Scientist: The target is a MaoC-like domain-containing protein from Halobacteria, and the site spans helices, loops and strands.

The target sequence is: MRYFEDLSVGASDTFGERTLTEAEIVAFAEKWDPQRFHADPDAAAESIHGGVIASGLHTIAVAMRHWVDAWLSDVANRGARYIQRVEFDQPVRPGDTLVVRGELLEKTVPDHTDAHGYADYELSAHVDGEPAMTMVTDLVVRRRGDD

The starting 70-residue minibinder is: SFFLFSEKALEAFIDVENDAYDLLDSSDDPDVTVSITREYEDDGDRYAIDLEAKLKNGKISLRIEFRRLS

Modelled complex:
């Protein structure tokens, strides 16, 4: 279990990868984000995207799963205060492989308590070495308290 | 299943994303930037989502920030 004090600003990792198929993209969109350029290949071909693209929510979900499995599950996490920002720098298309990465951007110690600290964490997904999604969250992480 | 967002925040996020794509799709300009701010209430508090969408060189990018207003 890693506590707030165990986290290093600037530490970065790769959390694995996942290739998205058209069938997966359509299935996700039909449930969660049924815009026509995510859920309907014929309509997507007529759109400004020129074909099916993955929902931004789908890309976030993939990245979150890898992050939870590889990193967050071993942190003394009390949850997130908020999502600071999300960027989608390019579309994710059928056959693209999302490489998931993370970096700890900043640590902040609040004045009002010694039970936890705040960590700004950047989670990203990359296609062919270029970012496709970047999300910054503000995590609440327990301090050891008896140190 | 979207544990990152409250139900209200998720609805607002989807709405601003849809509106942004509609604005980009309706533009004749091959290089355009659109900006949308959507306010929403969640459990008595007020929030805003700020979205900037860019179409440049045939690529679309989005930047989305969340703010608490009250």

How do they meet?

Colleague: The binder's opening loop and first helix lie against target residues including L57, M64 and I83, while its third strand pairs with the target backbone at V86 and F88. All structures and outcomes here are computed, not measured. Each step makes swaps in the best design so far, the reference.

Scientist: How would you classify F to L at position 2, E to T at 17 and I to P at 60?

Colleague: Strongly enhancing for predicted affinity, so all three carry forward. Helix residue 17 no longer holds a negative charge beside target D33, plausibly relieving repulsion. Strand residue 60 trades target I48 for H49 and P91, while L2 only grazes the target. Binder D22 also gains a salt bridge to target R36. No single swap can take the credit.

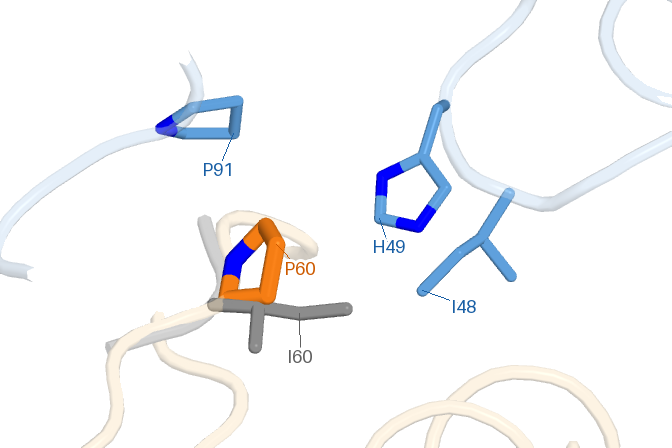
I to P at position 60 near target I48, H49 and P91, with the old side chain gray, the new orange and target residues blue. In every panel, a dashed line is a polar contact in that particular model; the text counts only contacts that most of the models share.

Scientist: Does F to Y at position 13, with Y to I at 21, outperform the reference?

Colleague: No, it is predicted to underperform badly. Helix residue 21 keeps target F37 but loses H49. Residue 13 still meets target L57 and F88, though its added hydroxyl may suit those greasy neighbors poorly.

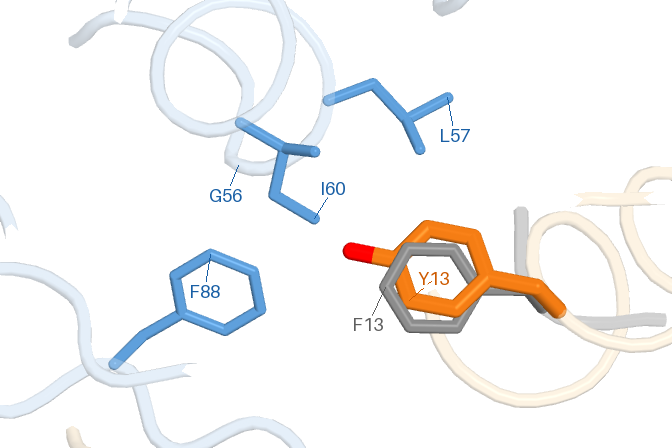
F to Y at position 13, with target L57, I60 and F88.

Scientist: Do F to L at position 13 and D to E at 25 strengthen the hold?

Colleague: No, predicted binding weakens. Binder L13 loses target L57 and F88, probably for lack of reach. The longer E25 keeps the salt bridge to target R36 but loses the hydrogen bond to the I48 backbone.

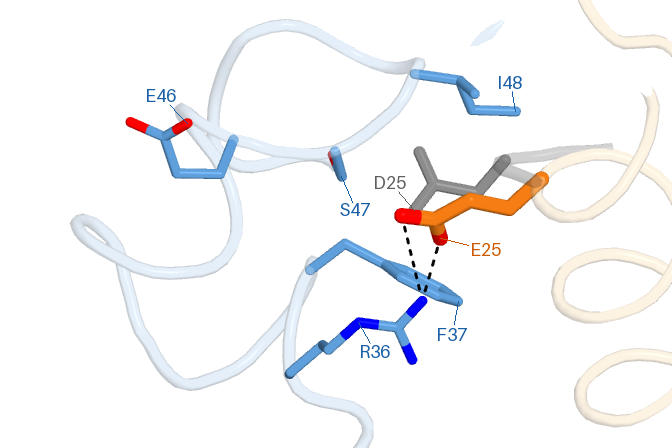
D to E at position 25, with target R36, S47 and I48.

Scientist: What would one anticipate from F to Y at position 3, F to S at 5 and N to Q at 18?

Colleague: Much weaker binding is expected. Loop residue 3 leaves target M64, and the small, polar S5 gives up target L57 and I83. Binder Q18 also loses a hydrogen bond to target D33.

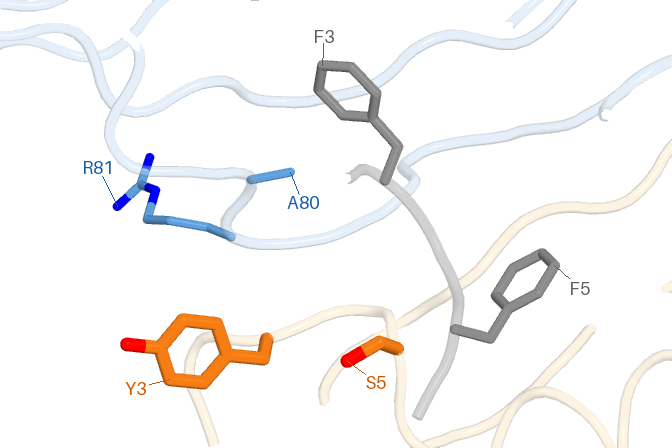
F to Y at position 3 and F to S at 5, with target A80 and R81, the old binder overlaid on the new pose.

Scientist: How do F to L at position 5 and D to L at 25 fare?

Colleague: Far worse, by prediction. Binder L5 keeps target I83 but loses L57. Binder L25 still fits against the target, but its hydrocarbon side chain can make neither the R36 salt bridge nor the I48 hydrogen bond.

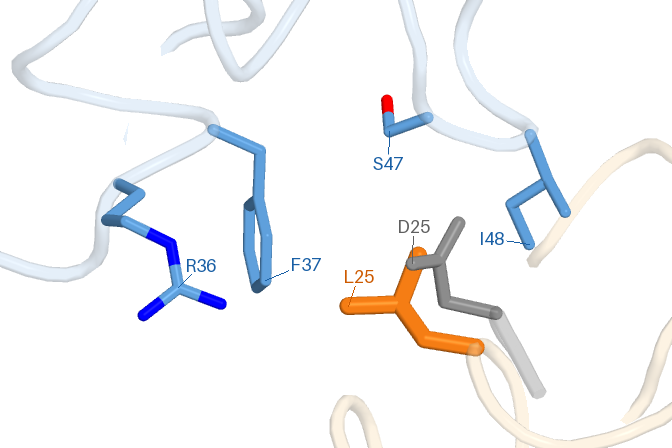
D to L at position 25, with target R36, F37, S47 and I48.

Scientist: Are L to I at position 4 and L to M at 10 enhancing, neutral or detrimental?

Colleague: Detrimental, as modelled. Loop residue 4 shifts from target M64 to I83 and M135, while helix residue 10 stays on target L57. Both remain hydrophobic, so shape may matter.

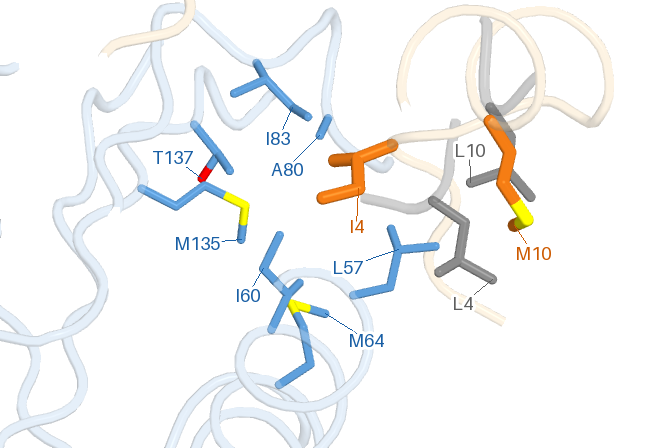
L to I at position 4 and L to M at 10, with target L57, M64, I83 and M135.

Scientist: Does D to G at position 22, with E to T at 65, beat the reference?

Colleague: No, it is predicted to underperform. Glycine forfeits the bonds to target Q35 and R36 and may loosen the binder's helix. Strand residue 65 only skims the target either way.

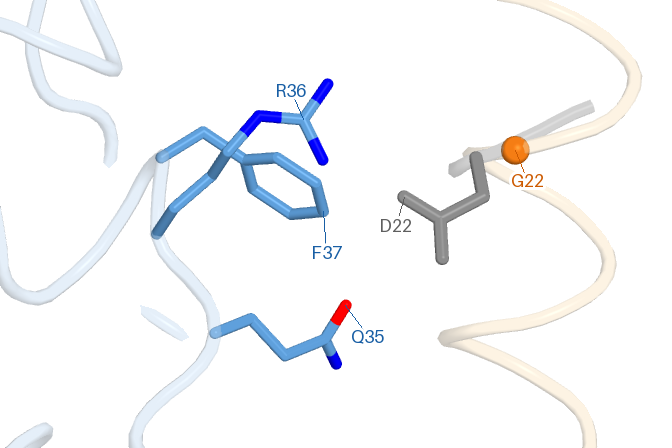
D to G at position 22, with target Q35, R36 and F37.

Scientist: Do S to L at position 1, F to H at 3 and L to N at 55 tighten binding?

Colleague: No, computed binding gets weaker. The more polar H3 loses target M64, and N55 loses a faint contact with target I48. Binder L1 merely brushes the surface, apparently too little to compensate.

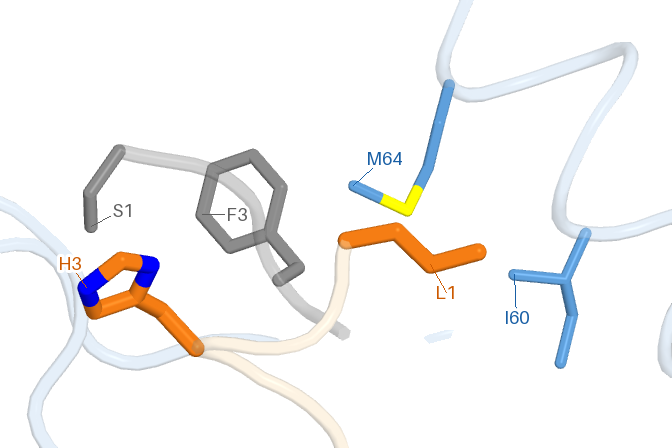
F to H at position 3 and S to L at 1, with target I60 and M64, the old binder overlaid on the new pose.

Scientist: What would one expect of L to A at position 23 and Y to R at 47?

Colleague: Better binding is expected, and both join the reference. Neither position, in the first helix and second strand respectively, steadily touches the target before or after. Binder L4 gains target T137, but the contacts don't really explain the improvement.

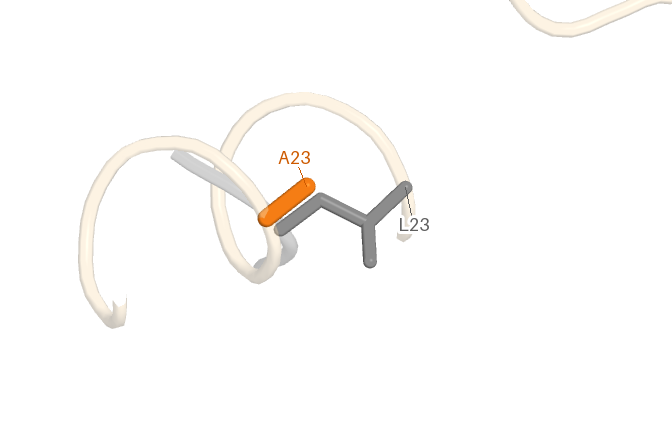
L to A at position 23, with no target residue near enough to draw.

Scientist: How do F to K at position 5, Y to G at 21 and I to V at 64 fare?

Colleague: Far worse, with no reliable placement predicted. The old side chains covered target L57 and I83 from the loop, F37, H49 and I53 from the helix, and V86 and F88 from the strand. Adding charge to one patch while trimming the others probably costs too much.

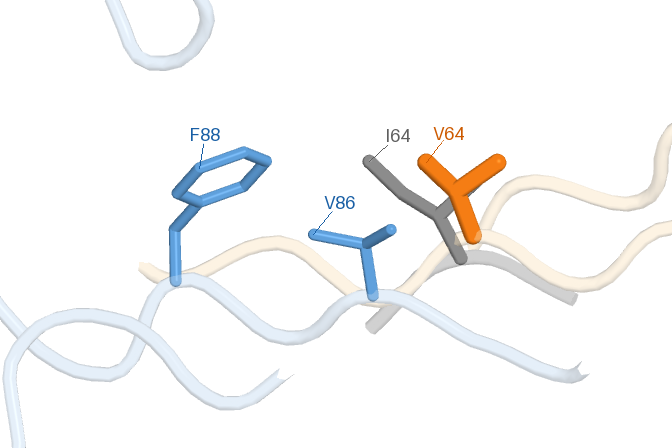
I to V at position 64, with target V86 and F88.

Scientist: How would you classify P to L at position 60 with S to R at 61?

Colleague: Severely detrimental in the prediction, which leaves the binder's position uncertain. Previously P60 rested on target H49 and P91, and S61 on target D89. Larger residues might not fit there, but there are no trustworthy new contacts to check.

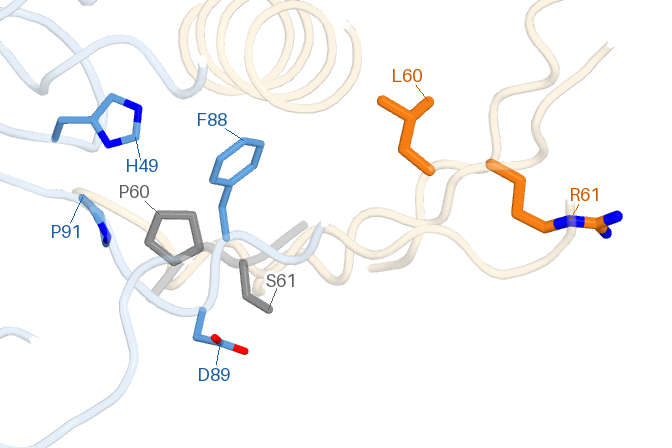
P to L at position 60 and S to R at 61, with target H49, D89 and P91, the variant overlaid on the earlier pose.

Scientist: Does L to V at position 2, with D to E at 22, outperform the reference?

Colleague: No, they are predicted to perform alike, so the reference stays. Binder E22 keeps the salt bridge to target R36 and adds F37, while the shorter V2 loses target A61. A gain and a loss may cancel.

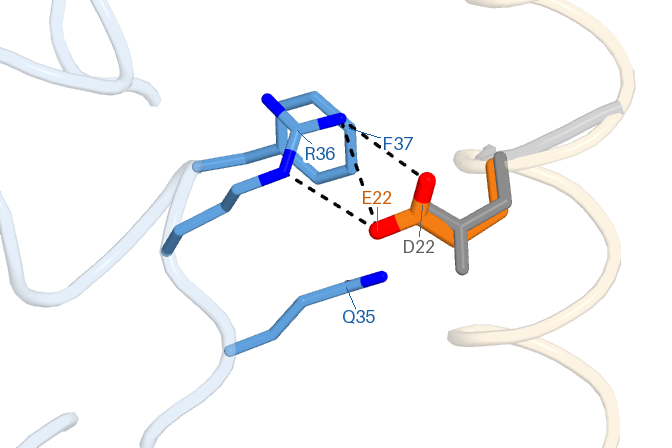
D to E at position 22, with target Q35, R36 and F37.

Scientist: Do L to N at position 2, L to F at 4 and F to W at 5 strengthen the grip?

Colleague: No, modelled binding weakens. Binder N2 loses target A61, and F4 loses target A80 and T137. Binder W5 keeps its partners, but F3 leaves target F28 and L57, suggesting that bulkier rings may displace the loop.

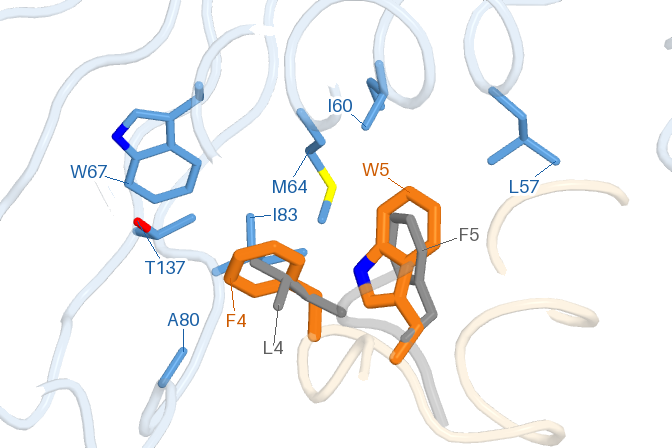
L to F at position 4 and F to W at 5, with target L57, M64 and I83.

Scientist: What would one anticipate from L to Y at position 2 and L to H at 62?

Colleague: Far weaker binding is predicted. Binder Y2 loses target A61. Strand residue 62 keeps its backbone bond and side-chain contact with target F88, but polar histidine may be a poorer partner for that ring.

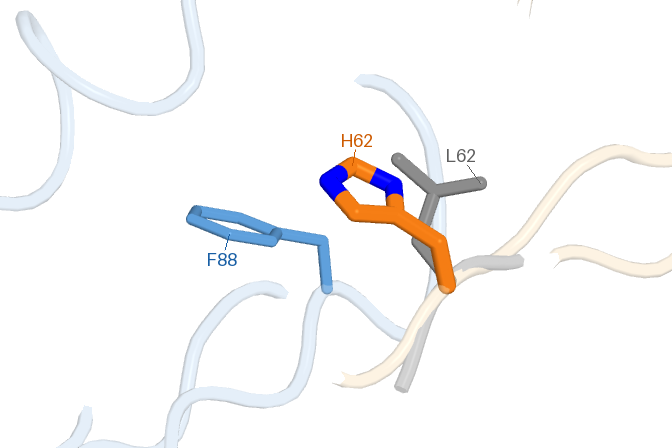
L to H at position 62, with target F88.

Scientist: How do L to F at position 2, F to M at 3 and I to V at 14 fare?

Colleague: Worse, as computed. Binder F2 reaches a hydrophobic target patch including M64, W67 and L72, but M3 abandons target F28, W32 and L57. Helix residue 14 stays on target L57. The new patch apparently doesn't make up for what is lost.

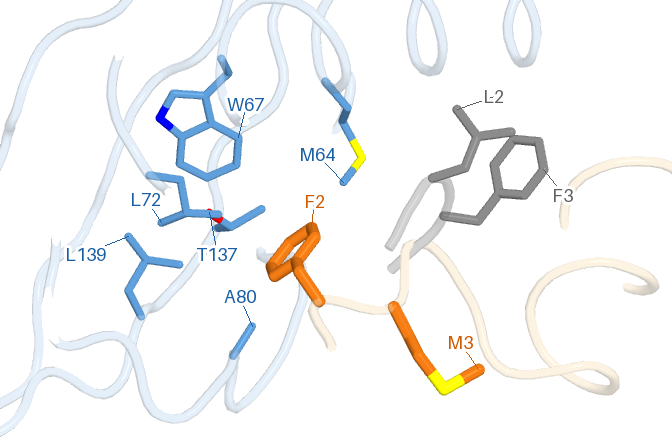
L to F at position 2 and F to M at 3, with target M64, W67 and L72, the old binder overlaid on the new pose.

Scientist: Are N to S at position 18 and D to E at 22 enhancing, neutral or detrimental?

Colleague: Enhancing, by prediction, and both carry forward. Binder E22 again reaches target F37 while holding R36. The smaller S18 stays against target Q35, perhaps making room for binder T17's new hydrogen bond to it. E22 was neutral alongside V2, so either S18 helps or V2 masked a benefit.

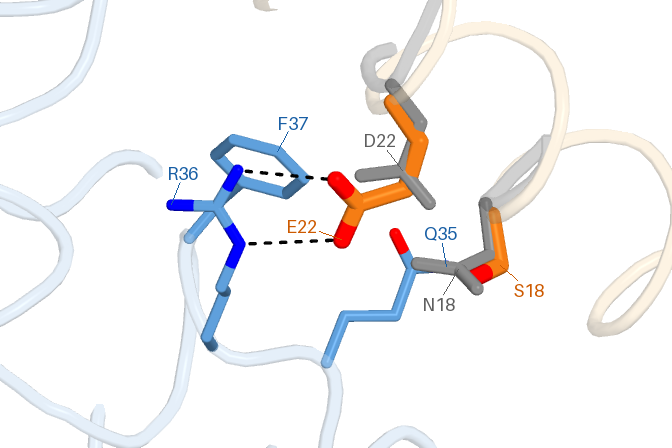
D to E at position 22 and N to S at 18, with target Q35, R36 and F37.

Scientist: Does A to F at position 9, with E to K at 11, beat the reference?

Colleague: No, it is predicted to fall far short. In the helix, F9 just grazes target L57 and K11 makes no steady contact. Binder F3 loses target F28 and L57, so the new ring may crowd the loop, though the charge reversal could also matter.

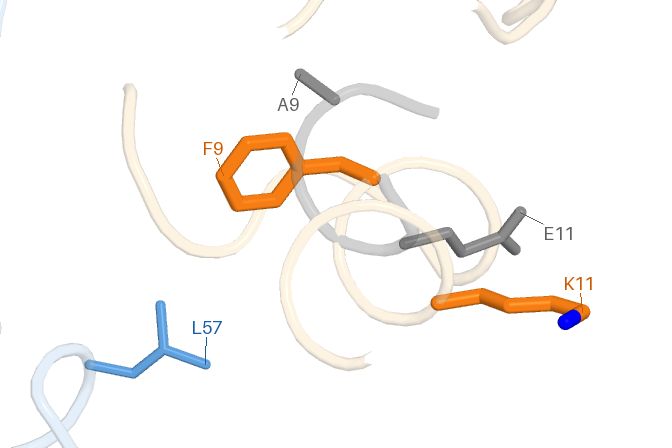
A to F at position 9 and E to K at 11, with target L57.

Scientist: Do F to N at position 3 and P to E at 30 strengthen the hold?

Colleague: No, predicted binding gets weaker. Polar N3 gives up target F28, L57 and A61, the likelier cause, since loop residue 30 has no steady target contact in either form.

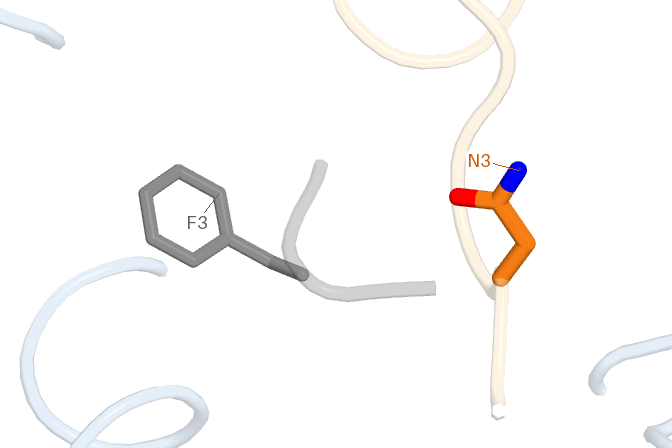
F to N at position 3, the old binder overlaid on the new pose, with no target residue near enough to draw.

Scientist: Which design is best overall?

Colleague: The one carrying L2, T17, S18, E22, A23, R47 and P60. It is predicted to bind far better than the start, with a confidently modelled interface.

Its sequence is: SLFLFSEKALEAFIDVTSDAYEALDSSDDPDVTVSITREYEDDGDRRAIDLEAKLKNGKPSLRIEFRRLS

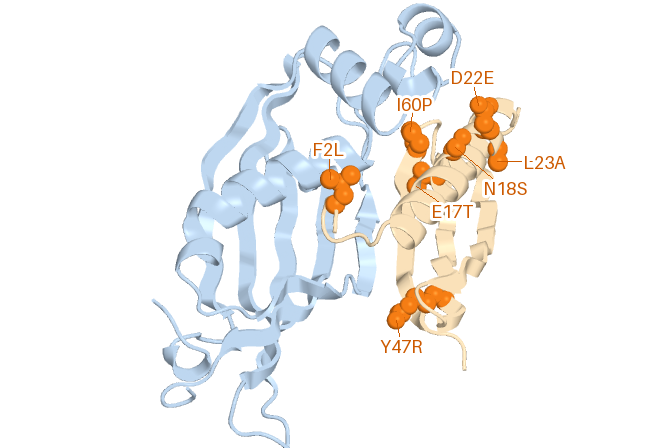
The final complex, with the target pale blue, the binder pale orange and side chains that differ from the start as orange spheres.

Scientist: So what does this target want from a binder?

Colleague: The predictions favor hydrophobic F3, L4 and F5 in the binder's loop, covering target F28, L57, M64 and I83. In the helix, they favor aromatic F13 against target L57 and F88, and Y21 against target F37 and H49. Small, neutral, polar residues at 17 and 18 suit target Q35, and acidic E22 and D25 suit target R36. The strand does best with compact P60 and S61, followed by aliphatic L62 and I64 paired with target F88 and V86.

Because the swaps came in groups, these preferences are inferences. The predictions argue against polar replacements or extra bulk in the loop's hydrophobic stretch, a negative charge beside target D33, polar groups against target F88, and removing either acid that holds target R36.